# Editing a minibinder against RfaH

The binder covers a largely hydrophobic surface of RfaH, a transcription/translation regulatory protein from a SAR86 cluster bacterium. Aromatic and aliphatic side chains from strands, loops and a helix form this patch, with charged residues around it.

Target sequence: MVFSQANPQYITESTQAHVSPNRQWYVLYAKARQESLAQENLERQGFKVYLPKIAITRRRKGVLSSIIEPFFPRYLFVEFDRSCDNWAPIRSTRGVCGLVRFEGVPKAVPSALIDSLRSNEDSQKLQSVRNHSWDKGERVEIEQGPFTGYHCIFQAEKGKSRVSVLLNLIGNQTQTILNKQDLRIPQYA

Starting binder, 65 residues: MEEIIRSLAKEYIKYEKLFGKDFAFLGYMRIYRQIEALIPGLSDEEIEEILEKVRKKAEEIKRSQ

Predicted structure:
């Protein structure tokens, strides 16, 4: 079957409607703690899926540990074109409860939302922890590493994950680069 | 506590702008989870109280801008 091409003077020929791909992101509601399963199954079907994640730090008996969890528990995003793609299988995919709908219809998320989330990812594709901004000269306790229990003096940030500090070792102050996650984040009063 | 509430309020305002009214539930859930993680052992009622302080602080910040 051959589609007719329209020209500027299409009086004698039918005009072919051009359908532009209109791929947009939509919100999925997932079964509890099955967000990654839902992502895997949807990706196996050929859908583009975005599951923003974040590392959280927990302290138990003085030991810090890190777990990775969904940034929005039970929610993730899938990209498709509502007019062109076969999106009907999404709701029956293992791990998926369904598309989030407004008045019965899936609604596209603002593209700025997805762009903002992606731009806030670190090198491991995790949402950046909201970094506490220390003031220059602020006294900070070290909670991880060989200097655990010592205090240091904050000097400057060195990128997103590191800081420059003054550390007093054997009576001498030494400028040292530490990971932000090794420092205690002060509790606000 | 006041610095935590102010920080969360600024984040809440950011999500309000990005998510719009229809998707505001994402921002709400994100802030709720952060309170739960920052202060372990709170009841849902206690988390909701802090969330309300965050929301009020967000309104204060918006009015001063």

At the outset, the binder meets the patch with its first two helices and the loop between them. All structures and binding changes here are computed, and none has been measured.

## L to K at position 26

Changing L to K at position 26 brings a large predicted loss. Binder L26, on helix 2, rests against target F72, Y75 and F77, and the mutant cannot be placed confidently. Burying a charge among these rings is probably costly.

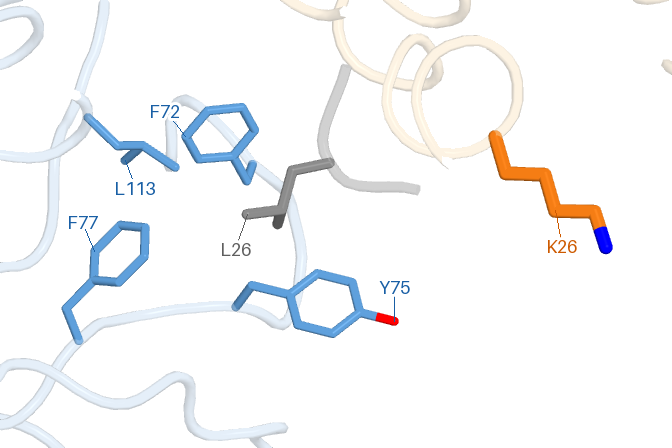
L to K at position 26 near target F72, Y75, F77 and L113, with the old side chain gray, the new one orange and target residues blue. Only one of the repeated predictions is pictured each time, with dashes for its possible hydrogen bonds; a bond that most other predictions lack is treated as absent in the text.

## F to T at position 23

With F to T at position 23, predicted affinity decreases. The loop phenylalanine nestles among target V27, F102, K107, A108, V109 and P110, whereas threonine reaches only K107. The binder shifts and finds contacts through helix 2, which apparently cannot make up for the missing ring.

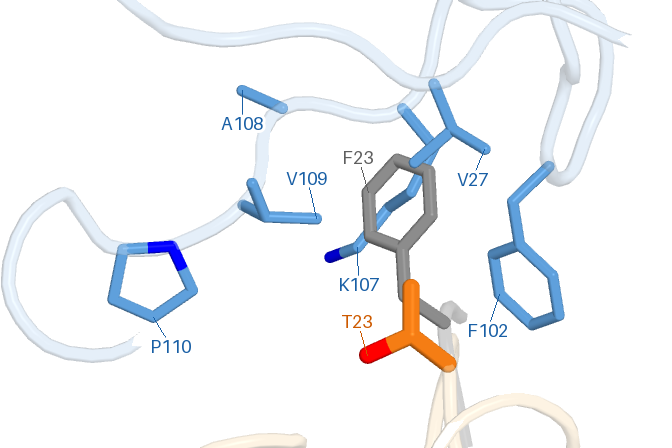
F to T at position 23, with target V27, F102 and K107 to P110.

## K to D at position 10

Swapping K to D at position 10 leaves predicted affinity about the same. The binder moves, but neither side chain at this helix 1 position touches the target consistently, which may explain the tolerance for reversed charge.

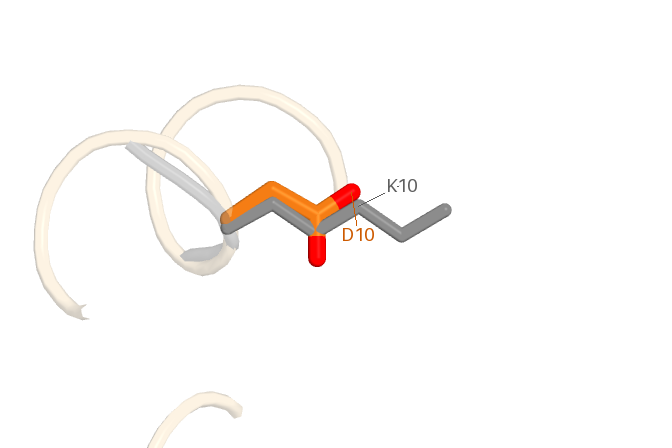
K to D at position 10, with no target residue close enough to draw.

## E to I at position 3

The predicted effect of E to I at position 3 is neutral. The glutamate, early in helix 1, leans on target Y188, while isoleucine has no lasting partner in the shifted pose. That contact seems dispensable.

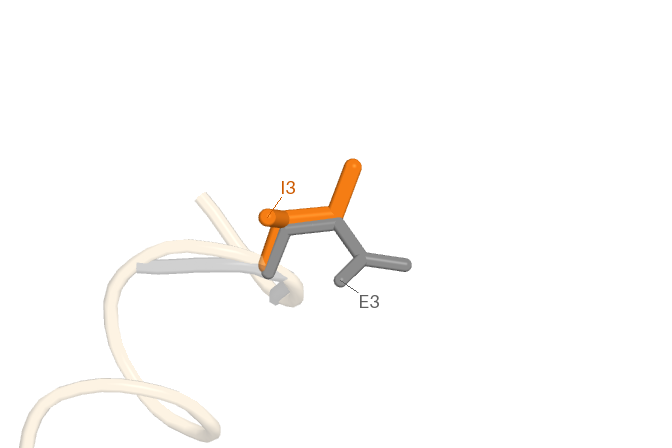
E to I at position 3, with no target residue near enough to show.

## F to L at position 19

Predicted affinity hardly changes with F to L at position 19. On helix 1, phenylalanine touches target F72 and L113, and leucine keeps only L113. A smaller hydrophobic side chain appears sufficient here.

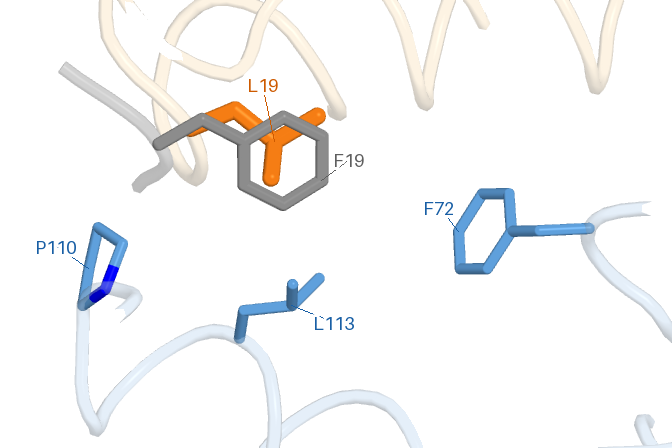
F to L at position 19, with target F72, P110 and L113.

## L to S at position 26

The edit L to S at position 26 is predicted to weaken binding greatly. No reliable pose replaces the one with leucine against target F72, Y75 and F77. Serine is uncharged, so this mutant and the lysine one together suggest a need for hydrophobic bulk.

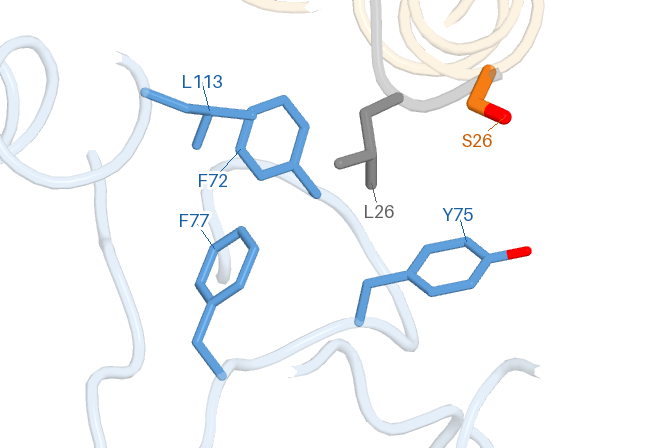
L to S at position 26, with target F72, Y75, F77 and L113.

## F to D at position 23

For F to D at position 23, predicted affinity is far lower, and the binder's placement is uncertain. Aspartate would put a small, strongly hydrated group where the ring meets target V27, F102 and V109. The nearby positive charge of target K107 evidently offers no rescue.

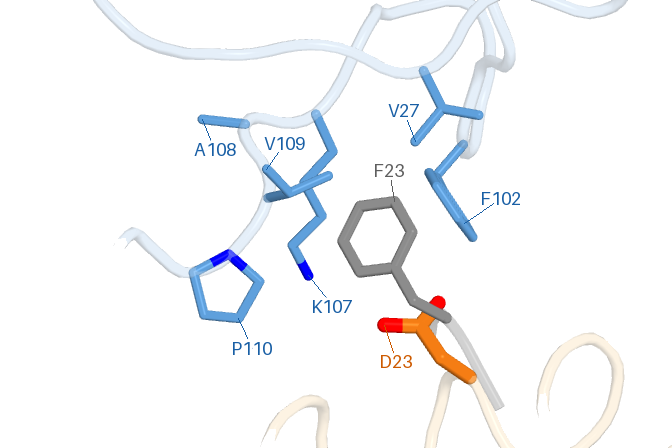
F to D at position 23, with target V27, F102 and K107 to P110.

## F to R at position 23

The mutant with F to R at position 23 also shows a large predicted loss, without a dependable pose. Arginine is big but charged, so size alone seems unable to replace phenylalanine's nonpolar packing.

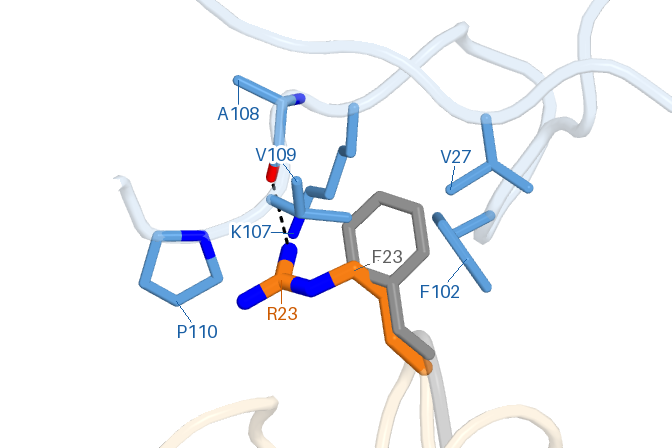
F to R at position 23, with target V27, F102 and K107 to P110.

## R to E at position 30

Changing R to E at position 30 has a strongly negative predicted effect. This helix 2 arginine lies against target I54, F71 and F72 and hydrogen-bonds to the F71 backbone. The mutant yields no trustworthy pose, perhaps because a carboxylate suits neither those nonpolar side chains nor nearby backbone oxygens.

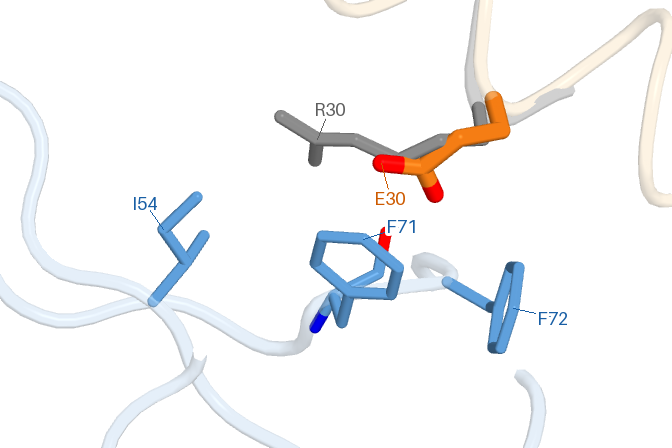
R to E at position 30, with target I54, F71 and F72.

## D to N at position 22

With D to N at position 22, predicted affinity holds steady. The loop aspartate touches target F102 and forms a salt bridge with target K107, while asparagine merely rests against K107. Either the bridge matters little or a new one, from binder K10 to target E138, offsets its loss.

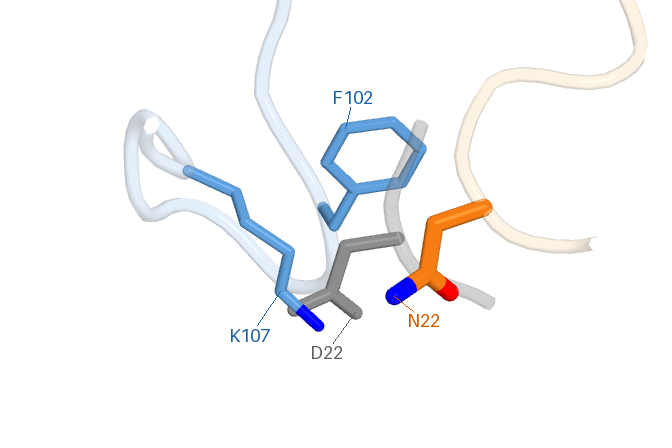
D to N at position 22, with target F102 and K107.

## F to N at position 23

Predicted affinity decreases sharply for F to N at position 23. With an amide replacing the ring beside target V27 and F102, no convincing pose emerges. Even a neutral polar group seems a poor match for this pocket.

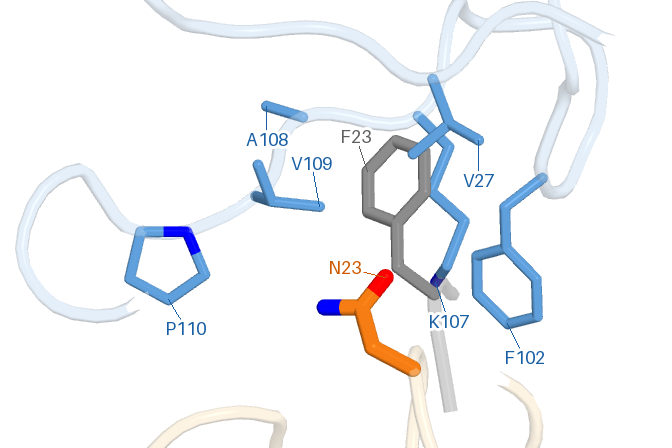
F to N at position 23, with target V27, F102 and K107 to P110.

## R to E at position 33

The edit R to E at position 33 is predicted to weaken binding. On helix 2, arginine forms a salt bridge with target E69, whereas glutamate only touches target P73. Losing the charge pair is the likely cause, despite a new contact between binder L38 and target Y188.

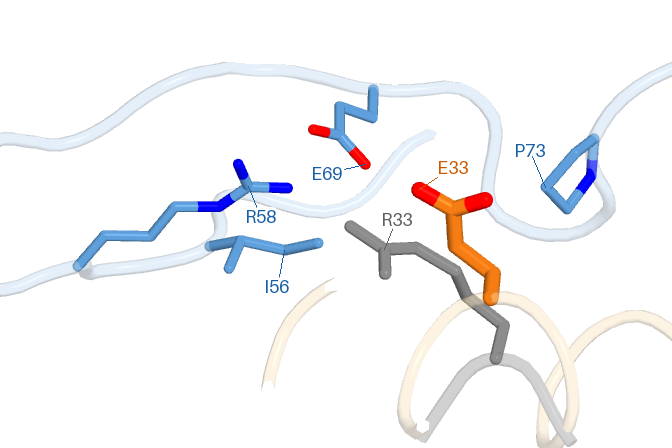
R to E at position 33, with target I56, R58, E69 and P73.

## K to Y at position 14

Changing K to Y at position 14 gives a predicted gain. The helix 1 lysine has no consistent partner, but tyrosine lies against target R130. Aromatic rings pack well along arginine, so the added contact plausibly helps. This mutant becomes the best design so far, and Y14 is carried forward.

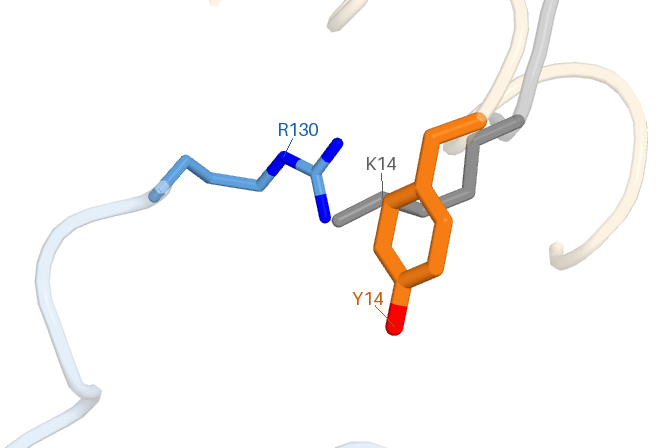
K to Y at position 14, with target R130.

## F to N at position 23, alongside Y14

When F to N at position 23 is made in the Y14 design, predicted affinity is lower than that design's. Asparagine hydrogen-bonds to target K107 and touches target L113, while binder D22 trades its K107 salt bridge for a backbone hydrogen bond. These polar contacts seem not to repay the ring's lost packing.

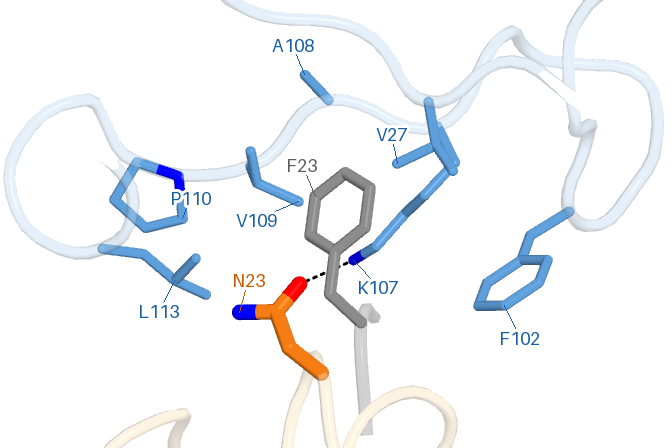
F to N at position 23, with target V27, F102, K107 to P110 and L113.

## M to F at position 29

The edit M to F at position 29 makes little difference to predicted affinity. This helix 2 position exchanges target Y75 for F72 and P73. As the pose shifts, binder R33 gains contacts, while binder Y14 and Y15 lose target R130 and F71, respectively. The changes may cancel, and M29 stays.

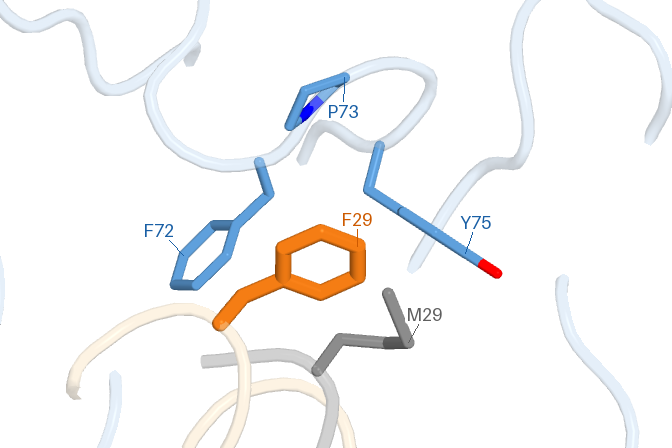
M to F at position 29, with target F72, P73 and Y75.

## R to M at position 33

With R to M at position 33, the predicted effect is negative. Methionine keeps arginine's contact with target P73 but cannot form the salt bridge to target E69. A long side chain without positive charge appears insufficient.

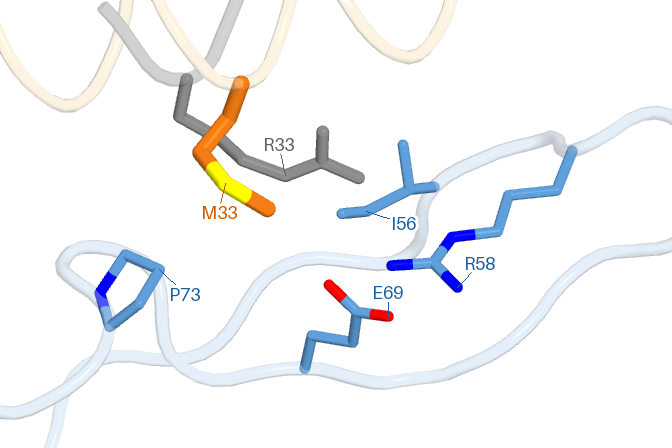
R to M at position 33, with target I56, R58, E69 and P73.

## R to A at position 30

Changing R to A at position 30 is predicted to strengthen binding greatly. Alanine still touches target F71 and F72, but gives up I54 and the backbone hydrogen bond. The binder repositions: its Y14 leaves target R130 to hydrogen-bond with target S116, and its E11 pairs with target K160. Binder R33 now hydrogen-bonds to the backbone of target P70 and F71.

A small nonpolar side chain may let helix 2 settle more snugly. That suggests the earlier glutamate suffered from its own charge and size more than from arginine's absence. This is now the best design so far, carrying Y14 and A30.

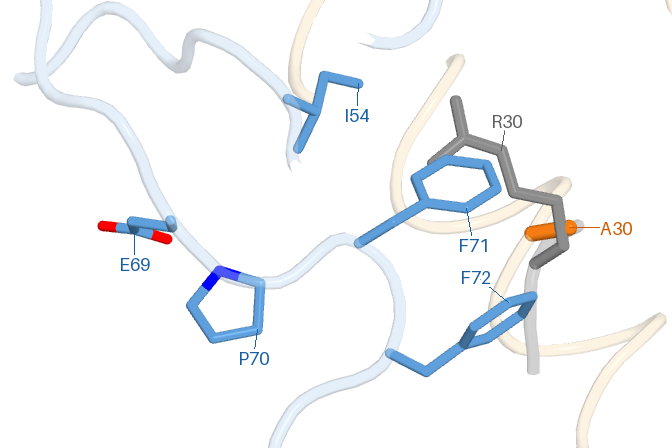
R to A at position 30, with target I54 and E69 to F72.

## R to V at position 33

Predicted affinity is much lower after R to V at position 33. Although close to the like charge of target R58, arginine here pairs with target E69, packs against target I56, F71 and P73, and makes the backbone hydrogen bonds. Valine retains only P73, probably lacking both reach and charge. The pose shifts, contacts with target K160 and V129 disappear, and R33 is kept.

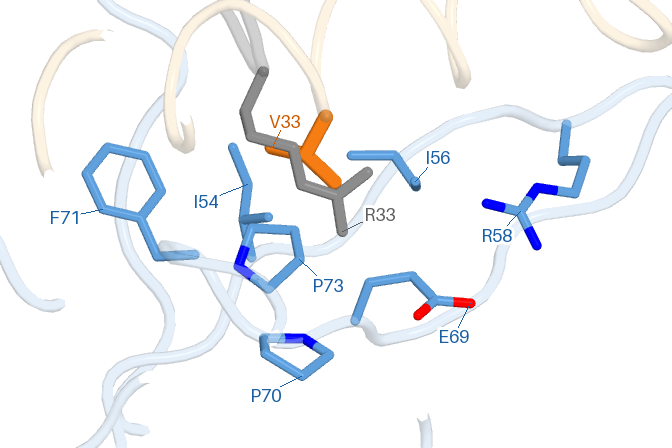
R to V at position 33, with target I54, I56, R58, E69 to F71 and P73.

## What this target wants from a binder

The best design overall combines K to Y at position 14 with R to A at position 30. Its predicted affinity is far higher than the starting binder's, and its interface is modelled with confidence.

Final binder: MEEIIRSLAKEYIYYEKLFGKDFAFLGYMAIYRQIEALIPGLSDEEIEEILEKVRKKAEEIKRSQ

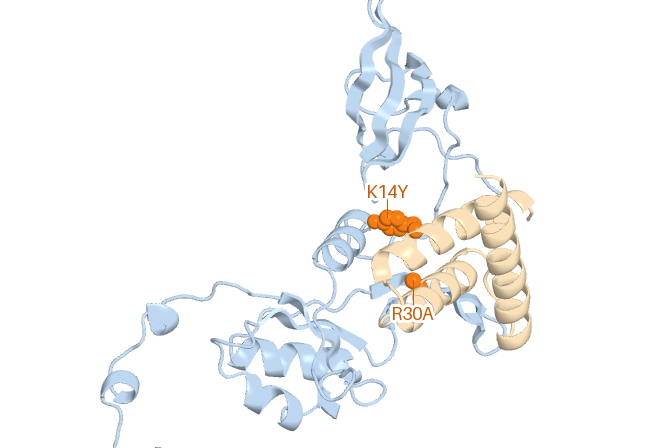
The final complex, with the target pale blue, the binder pale orange and side chains that differ from the start as orange spheres.

The predictions favor a hydrophobic center, with binder F23 in the pocket by target V27 and F102, and binder L26 against target F72, Y75 and F77. Along helix 2, they favor a small nonpolar residue at position 30 and arginine at position 33, reaching target E69 and the neighboring backbone. On helix 1, tyrosine is preferred over lysine at position 14.

Binder positions 3, 10, 19, 22 and 29 tolerate the edits tried, though all were tested before A30 changed the pose. The predictions argue against polar or charged residues at positions 23 and 26, glutamate at position 30, and giving up the arginine at position 33.